The target is a phage tail assembly chaperone-like domain-containing protein from Vibrionaceae, and the sequence used may represent a single domain of it. The binder is a nanobody (VHH), with residues numbered sequentially along each chain rather than by an antibody scheme.

Target sequence: MYQYVICDDKNKIIGSLELNEKLDVDNYVDVTDRSDIENPSEYVGFFINRNTGELVAPEVIVPTKEETERAWRDSEIKVCAELKQEADHPYLAEINAYLQLLRDYPSQDDFPNGERPTRPVTPSGSAIIL

Starting nanobody: EVQLVESGGGVVQPGGSLRLSCVASRIGYRLSLIAWYRQTPGNQRDWLATISSKGQTGYADSVKGRFTVSRDNAKNTVYLQMNSLRPEDTALYYCRDLRTNYWGQGTLVTVSS

A model of the two together, with the target as the first chain:
């Protein structure tokens, strides 16, 4: 049983294939006896150097802190918008105040390193947004 | 000389389905290890799926779960069932026999609203 990874023109692994026969075709790389590639399908997205056999993980794109904080803010705005669709919400004023804090958050001088706006509570301290 | 022949291409809306066929031009030529590729203008052909004579299959991650390669050895035909089609699937689709390196001329698939 032969195991292959299939590469694109940039040596990126785009798929895997198991055959009962040997195949000698460019971009089909035999990994049958590779101890570092036990489950070839798990390496889709990795790169393999066809000359050295070196396996290289893809670059991990980590969102910047600004991107993370904007995504959080946008999610909170969406939650508030859903709550405002309820007629007669008893704490609408508190929700609208929080919405304004959310809208202004990226404009703060210490963004994205400052503190997030805090969800509103009732006068007794109970959560308004669950 | 042997020419593989693709058919079944056409215009389909997003979310639609098409089934492509791959046959050989010469009676008596048996399809062996068949791969499907697609090509957009200005790019190299991209591998999509492979099927062995015994029905072993492999898929590019970009199409796994949406495309299914199959074969009917009695008809000497290989198929590519394409489901949940997206505009980015628009391309010229080729079959290739990996044992002999014969290719088809391609069949055009257009996915547009």
């Amino acid at each position: 049983m032969y195991q292959y990874v299939i590469c694109d023109d940039k040596n990126k692994i785009i798929g895997s294939l198991e055959l009962n026969e040997k195949l000698d075709v460019d971009n089909y790389v035999d990994v049958t006896d590779r101890s570092d590639i036990e489950n070839p399908s798990e390496y889709v997205g990795f790169f393999i150097n066809r000359n050295t056999g070196e396996l290289v993980a893809p670059e991990v794109i980590v969102p910047t802190k600004e991107e993370t904080e904007r995504a959080w803010r946008d999610s909170e705005i969406k939650v508030c918008a859903e709550l405002k669709q309820e007629a007669d919400h008893p704490y609408l004023a508190e929700i609208n105040a929080y919405l304004q804090l959310l809208r202004d958050y990226p404009s703060q001088d210490d963004f994205p390193n400052g503190e997030r706006p805090t969800r509103p509570v009732t006068p007794s301290g109970s959560a308004i947004i669950l | 000389e042997v020419q593989l022949v693709e058919s079944g291409g056409g215009v389909v809306q997003p979310g639609g389905s098409l089934r492509l066929s791959c046959v050989a031009s010469r009676i008596g030529y048996r399809l062996s290890l068949i791969a499907w590729y697609r090509q957009t203008p200005g790019n190299q052909r991209d591998w999509l799926a492979t099927i062995s004579s015994k029905g072993q299959t492999g898929y590019a991650d970009s199409v796994k779960g949406r495309f299914t390669v199959s074969r009917d050895n009695a008809k000497n035909t290989v198929y590519l069932q394409m489901n949940s089609l997206r505009p980015e699937d628009t391309a010229l689709y080729y079959c290739r026999d990996l044992r002999t390196n014969y290719w088809g001329q391609g069949t055009l698939v257009t996915v547009s609203s």

The site lay near the target's N-terminus, on strands carrying Ile6, Ile14 to Leu19 and Tyr28, and on adjoining loops that include Asn20, Glu21, Leu23 and Val25. All structures and effects described here were predicted by computation and assessed at the interface, with none measured experimentally.

In the starting model, the nanobody's framework residue Trp47 lay against target Ile6, Ile14 and Gly15 and hydrogen-bonded to Tyr28. Framework Asp61 formed a backbone-to-backbone hydrogen bond with Ile14 and rested on Val44. All three CDR loops also made contact. Mutations below are always in the binder, and each variant was compared with the baseline, the best design up to that point.

## Variant 1

Leu33Phe + Arg99Tyr underperformed the starting design in silico. Binder Leu33, in CDR1, had rested on target Leu19 and Leu23, while Arg99, in CDR3, formed a salt bridge with Glu21 and a hydrogen bond to the Lys22 backbone. The variant could not be placed reliably on the target. Two aromatic rings may have fitted this edge of the site poorly, but their effects could not be separated.

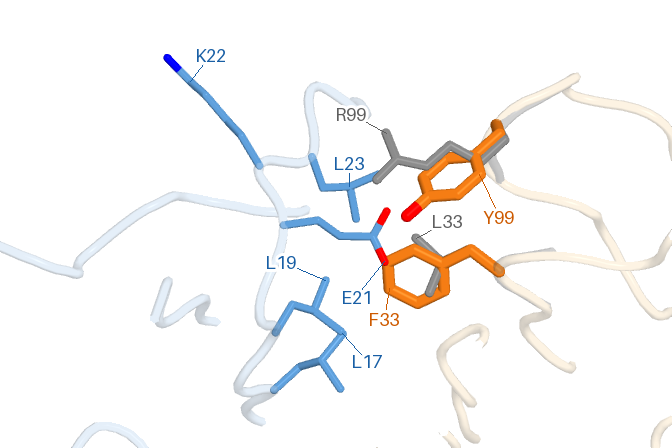
Leu33Phe + Arg99Tyr overlaid on the earlier pose near target Leu19, Glu21 and Leu23, with old side chains gray, new ones orange and target residues blue. Each close-up shows one of several predicted models, with close polar atoms joined by dashes; only those that persist from model to model count as bonds in the text.

## Variant 2

Thr50Ile + Arg99Pro was a poorer predicted binder and yielded no dependable complex. Binder Thr50, in CDR2, had contacted target Leu17 and hydrogen-bonded to Tyr28. Isoleucine retains the branched shape of threonine but lacks its hydroxyl, while proline removes the charge at position 99 and constrains the CDR3 backbone. Either change could have contributed.

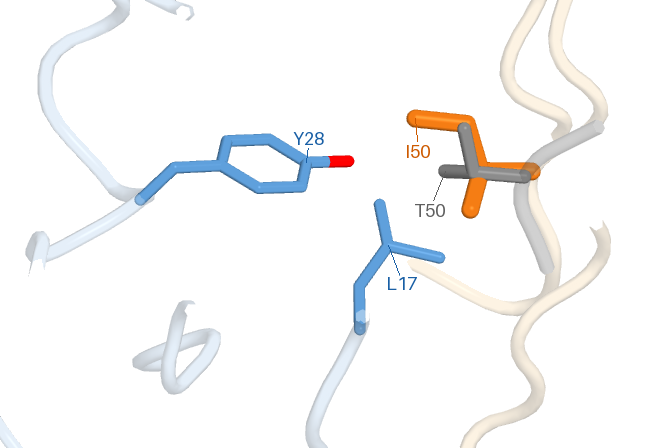
Thr50Ile beside target Leu17 and Tyr28.

## Variant 3

The calculation disfavored Ala35Phe + Leu98Phe. Binder Ala35, in CDR1, had only grazed target Tyr28, and Leu98, in CDR3, sat against Leu23, Val25 and Tyr28. The variant's orientation was uncertain, so crowding of two phenyl rings around Tyr28 remained only a plausible explanation.

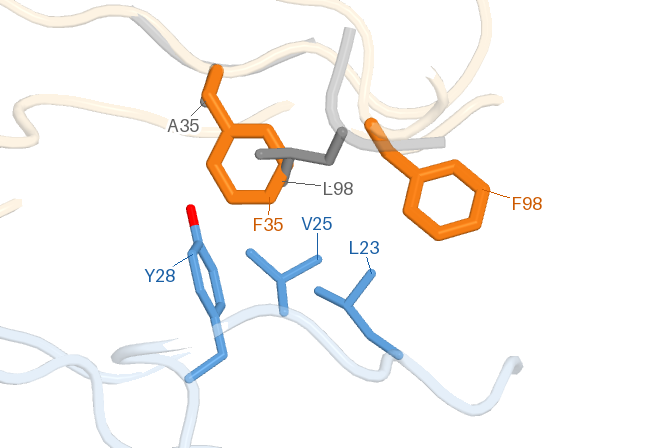
Ala35Phe + Leu98Phe superimposed on the earlier pose, with target Leu23, Val25 and Tyr28.

## Variant 4

With Gln56Ala + Thr57Asp, both in CDR2, the modelled interaction became weaker, and no convincing binding mode emerged. Binder Gln56 had lain against target Leu19 and hydrogen-bonded to the backbone of Glu18 and Asn20, which alanine's methyl group cannot do. Aspartate also introduced a charge where Thr57 had brushed the hydrophobic target residue Leu17.

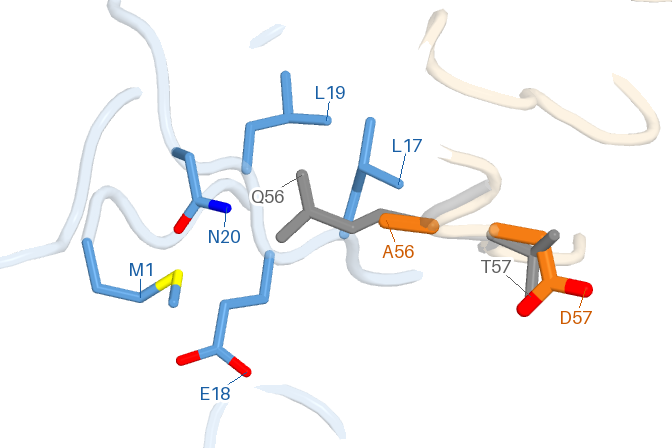
Gln56Ala + Thr57Asp overlaid on the earlier pose, along target Leu17 to Asn20.

## Variant 5

Thr50Lys + Ser52Lys underperformed in silico. In CDR2, Thr50 had engaged target Leu17 and Tyr28, whereas Ser52 made only marginal contact with Leu19 and Glu21. Lysine might in principle pair with a nearby glutamate, but no trustworthy complex was predicted. Two long, charged side chains may have been difficult to accommodate in place of small ones.

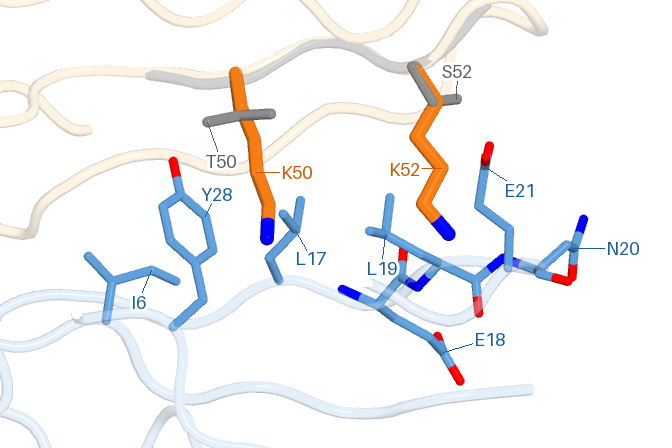
Thr50Lys + Ser52Lys placed on the earlier pose, near target Leu17, Leu19, Glu21 and Tyr28.

## Variant 6

Thr50Asp + Arg96Trp was disfavored by the calculation, and its placement remained unresolved. Aspartate can accept a hydrogen bond from tyrosine, but burying its charge beside target Leu17 would probably be costly. Tryptophan meanwhile added a rigid, bulky ring in CDR3, where Arg96 had just reached target Val25.

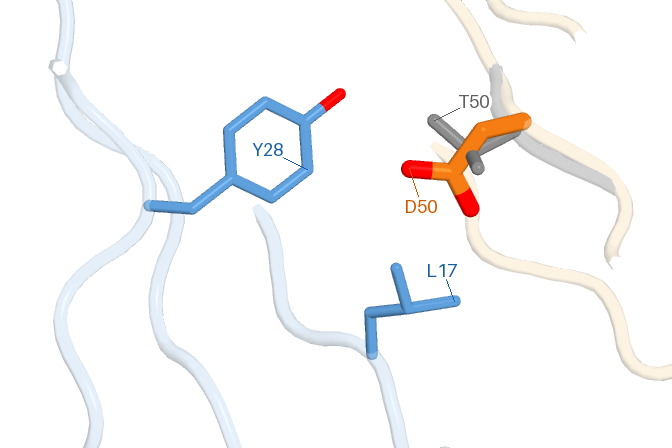
Thr50Asp on the earlier pose, next to target Leu17 and Tyr28.

## Variant 7

Leu33Ile + Lys54Asp outperformed the starting design in silico. Binder Ile33 lay against target Glu21, whereas leucine had contacted Leu19 and Leu23. In CDR2, Lys54 had made no persistent contact, but Asp54 hydrogen-bonded to target Asn20. An acidic residue may also suit the neighborhood of Glu18 and Glu21 less well than this result suggests, so the new bond and the repacking were the likelier sources of the gain. Both mutations entered the baseline.

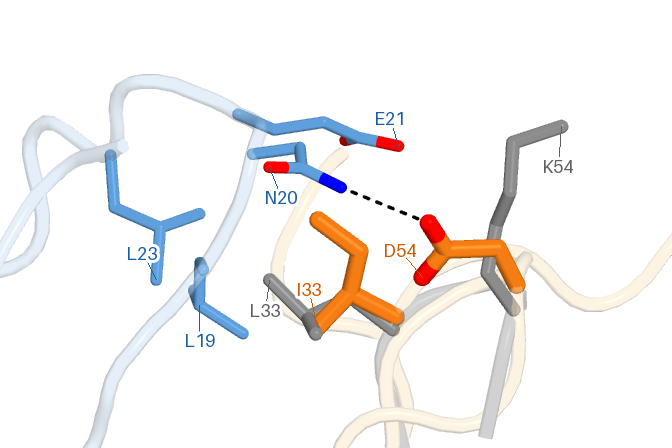
Leu33Ile + Lys54Asp with target Leu19, Asn20, Glu21 and Leu23.

## Variant 8

Thr50Asn + Tyr59Asp was a much poorer predicted binder than the new baseline, with no reliable binding geometry. Asparagine is polar but lacks threonine's methyl group, and may not have reproduced its fit between target Leu17 and Tyr28. Binder Tyr59, in CDR2, had skimmed target Ile14, Gly15 and Ser16, where a charged replacement may also have been unfavorable.

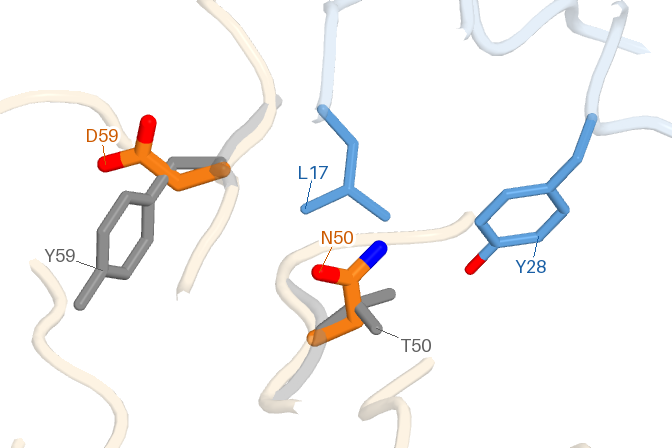
Thr50Asn + Tyr59Asp superimposed on the earlier pose, with target Leu17 and Tyr28.

## Variant 9

The modelled interaction became far weaker with Thr50Ile + Tyr59Arg. Isoleucine again removed the hydroxyl facing target Tyr28, and arginine put a positive charge beside the Ile14 to Ser16 strand. As with every earlier replacement of Thr50, the complex could not be modelled with confidence. This pattern suggested a need for threonine, although a second mutation was always present.

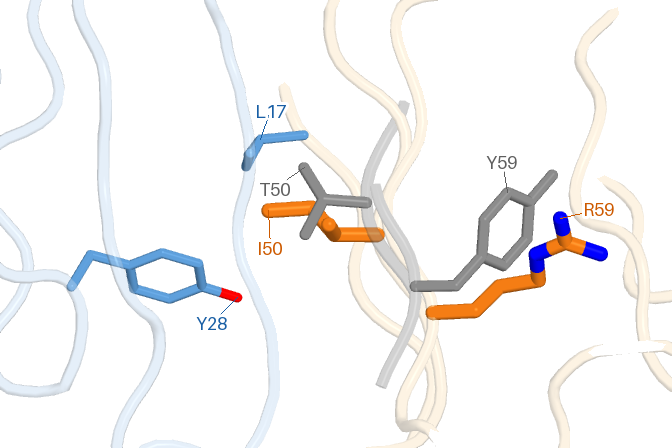
Thr50Ile + Tyr59Arg near target Leu17 and Tyr28.

## Variant 10

The calculation favored Thr57Ile + Leu98Asn. Binder Ile57, like threonine before it, only brushed target Leu17. Asn98 gave up leucine's contact with Leu23 but kept those with Val25 and Tyr28, and added a hydrogen bond to Tyr28. An amide of roughly leucine's size may therefore have suited a tyrosine that offers both a ring and a hydroxyl, although the mutation was not tested alone.

Elsewhere, binder Ile33 gained contact with target Leu23, Trp47 lost its packing against Gly15, and Gln56 lost its bond to the Asn20 backbone. Both mutations were carried forward.

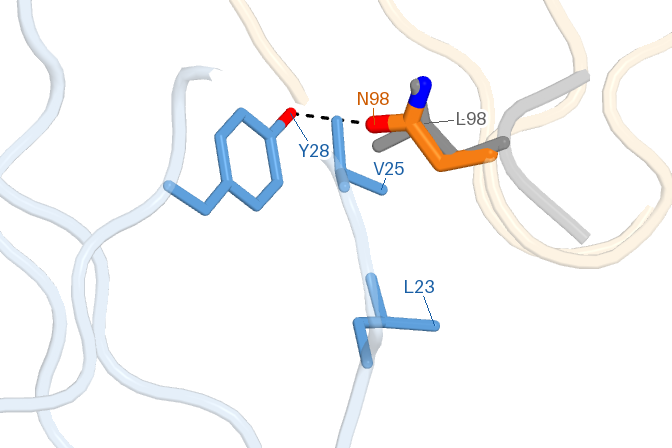
Leu98Asn among target Leu23, Val25 and Tyr28.

## Variant 11

Gln56Tyr + Gly58Thr underperformed the baseline by a wide margin in silico and had no well-defined position on the target. Both CDR2 residues had made only light contact in this baseline, Gln56 with target Met1 and Glu18 to Asn20, and Gly58 with Ser16 and Leu17. Those contacts alone did not explain so large a loss, though added bulk may have kept CDR2 from approaching the strand.

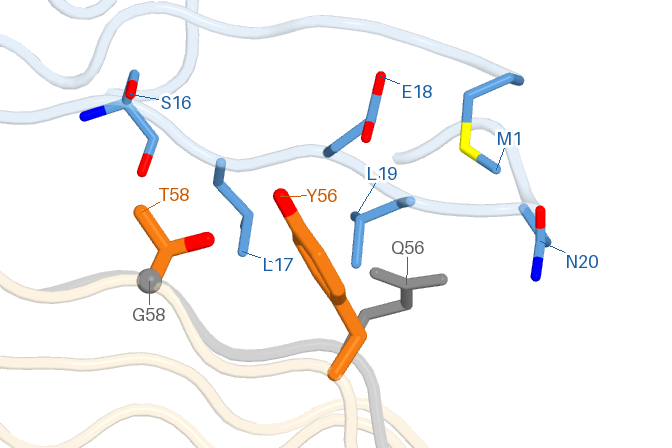
Gln56Tyr + Gly58Thr overlaid on the earlier pose, beside target Met1 and Ser16 to Asn20.

## Variant 12

Asp54Glu + Arg96Asn was a better predicted binder, although both positions lost direct contact. Binder Glu54 merely grazed target Asn20, to which aspartate had hydrogen-bonded, and Asn96 no longer reached Val25 consistently.

The gains appeared elsewhere. Binder framework residue Tyr37 formed a hydrogen bond to target Asn27, and Gln56 bonded to the backbone of Glu18 and Asn20, while Trp47 lost its bond to Tyr28. The benefit may thus have come from a small adjustment in how the nanobody sat. This variant became the baseline.

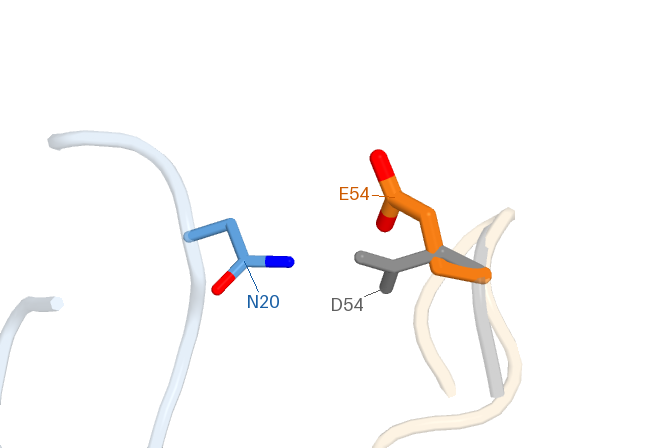
Asp54Glu next to target Asn20.

## Variant 13

Tyr59Val + Arg99Leu left the modelled interaction essentially unchanged. Binder Val59 stayed in light contact with target Gly15 and Ser16. Leu99 exchanged arginine's salt bridge with Glu21 for packing against Leu23, and this hydrophobic contact may have offset the loss. The salt bridge therefore appeared dispensable in this combination. Neither mutation was retained.

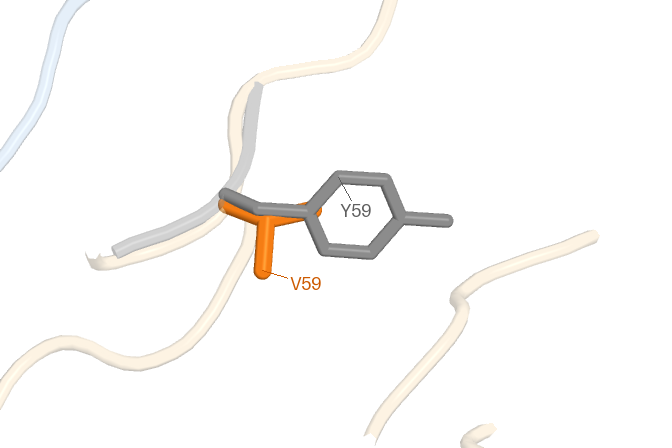
Tyr59Val in close-up, with no target residue near enough to be drawn.

## Variant 14

Gly58Ser + Asn98Ala was strongly disfavored by the calculation. Binder Ser58 gained contact with target Leu17 and a hydrogen bond to the Glu18 backbone. Ala98 still touched Tyr28, but lost asparagine's hydrogen bond to it and the packing against Leu23 and Val25 seen in this baseline.

Other contacts shifted as well. Binder Trp47, Ser53 and Glu54 gained interactions with target Gly15, Glu21 and Asn20, respectively, while Tyr37 lost its bond to Asn27, Gln44 its contact with Asp9, and Thr50 its bond to Tyr28. The new contacts apparently could not compensate for the losses around Tyr28 and along the framework.

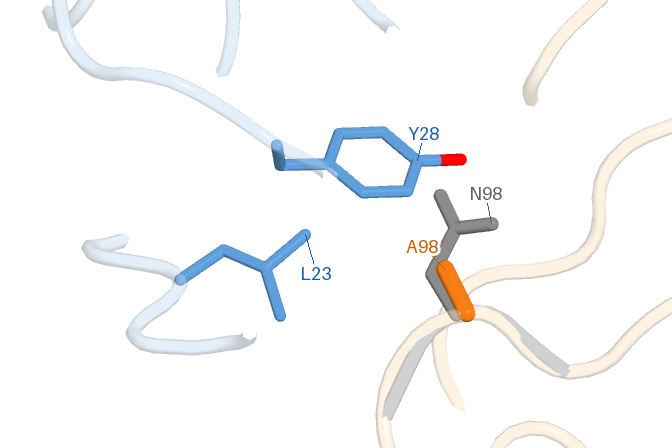
Asn98Ala near target Leu23 and Tyr28, with the earlier binder superimposed on the new pose.

## Variant 15

Tyr59Phe + Asn98Gly weakened the modelled interaction. Binder Phe59 skimmed target Ile14 to Ser16 just as tyrosine had. Gly98, lacking a side chain, lost the packing and hydrogen bond to Tyr28 and only grazed Leu23 and Val25. This was the likelier cause of the decline, which occurred even though binder Trp47 regained contact with Gly15.

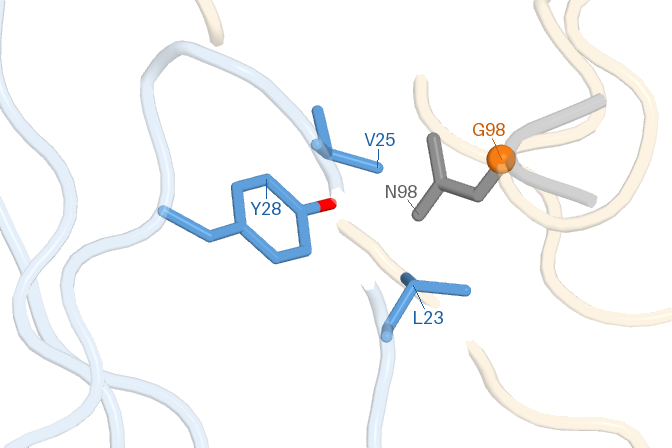
Asn98Gly with target Leu23, Val25 and Tyr28.

## Variant 16

Gln56Met + Asn98Trp was a far poorer predicted binder and produced no credible complex. Methionine resembles glutamine in length but lacks the amide that had bonded to target Glu18 and Asn20. Tryptophan was probably too large for the space Asn98 occupied among Leu23, Val25 and Tyr28. The two effects could not be distinguished.

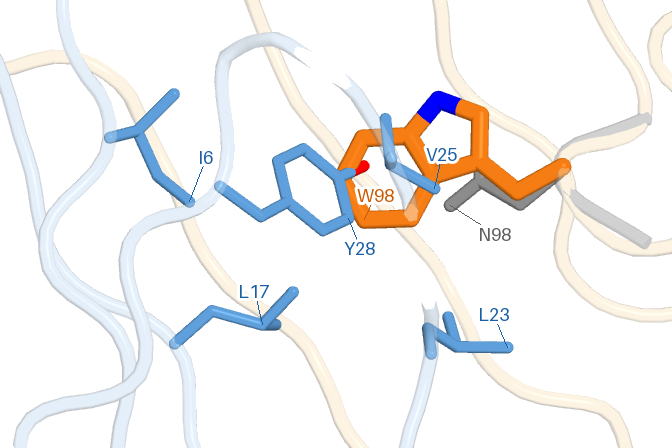
Asn98Trp placed on the earlier pose, near target Leu17, Leu23, Val25 and Tyr28.

## Final design and target preferences

Variant 12 was the best design overall. It differed from the start by Leu33Ile + Lys54Glu + Thr57Ile + Arg96Asn + Leu98Asn and was a far better predicted binder, with a confidently modelled interface.

Final nanobody: EVQLVESGGGVVQPGGSLRLSCVASRIGYRLSIIAWYRQTPGNQRDWLATISSEGQIGYADSVKGRFTVSRDNAKNTVYLQMNSLRPEDTALYYCNDNRTNYWGQGTLVTVSS

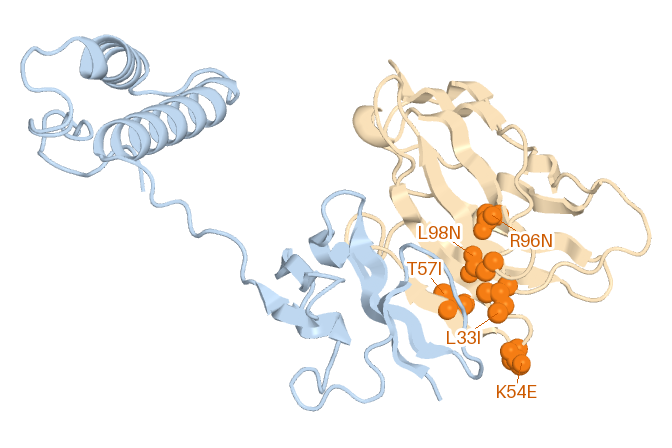
The final complex, with the target pale blue, the binder pale orange and side chains that differ from the start shown as orange spheres.

Because mutations came in pairs, preferences at single positions remained inferences. The predictions favored a binder that engaged target Tyr28 with compact polar side chains that could also pack against its hydrophobic neighbors: Thr50 beside Leu17, and Asn98 beside Leu23 and Val25. They also favored glutamine at binder position 56, whose amide reached the backbone of target Glu18 and Asn20, and an aliphatic residue such as Ile33 against Glu21 and Leu23. Position 99 appeared to accept either arginine paired with Glu21 or leucine against Leu23.

The framework carried the rest of the interface and was not varied: Trp47 on target Ile6 and Ile14, Asp61 at the Ile14 backbone and Val44, Tyr37 at Asn27, and Gln44 at Asp9. The predictions argued against replacing binder Thr50 or Gln56, enlarging Gly58, placing a charge at position 59, or giving position 98 either an aromatic ring or a side chain too small to fill its space.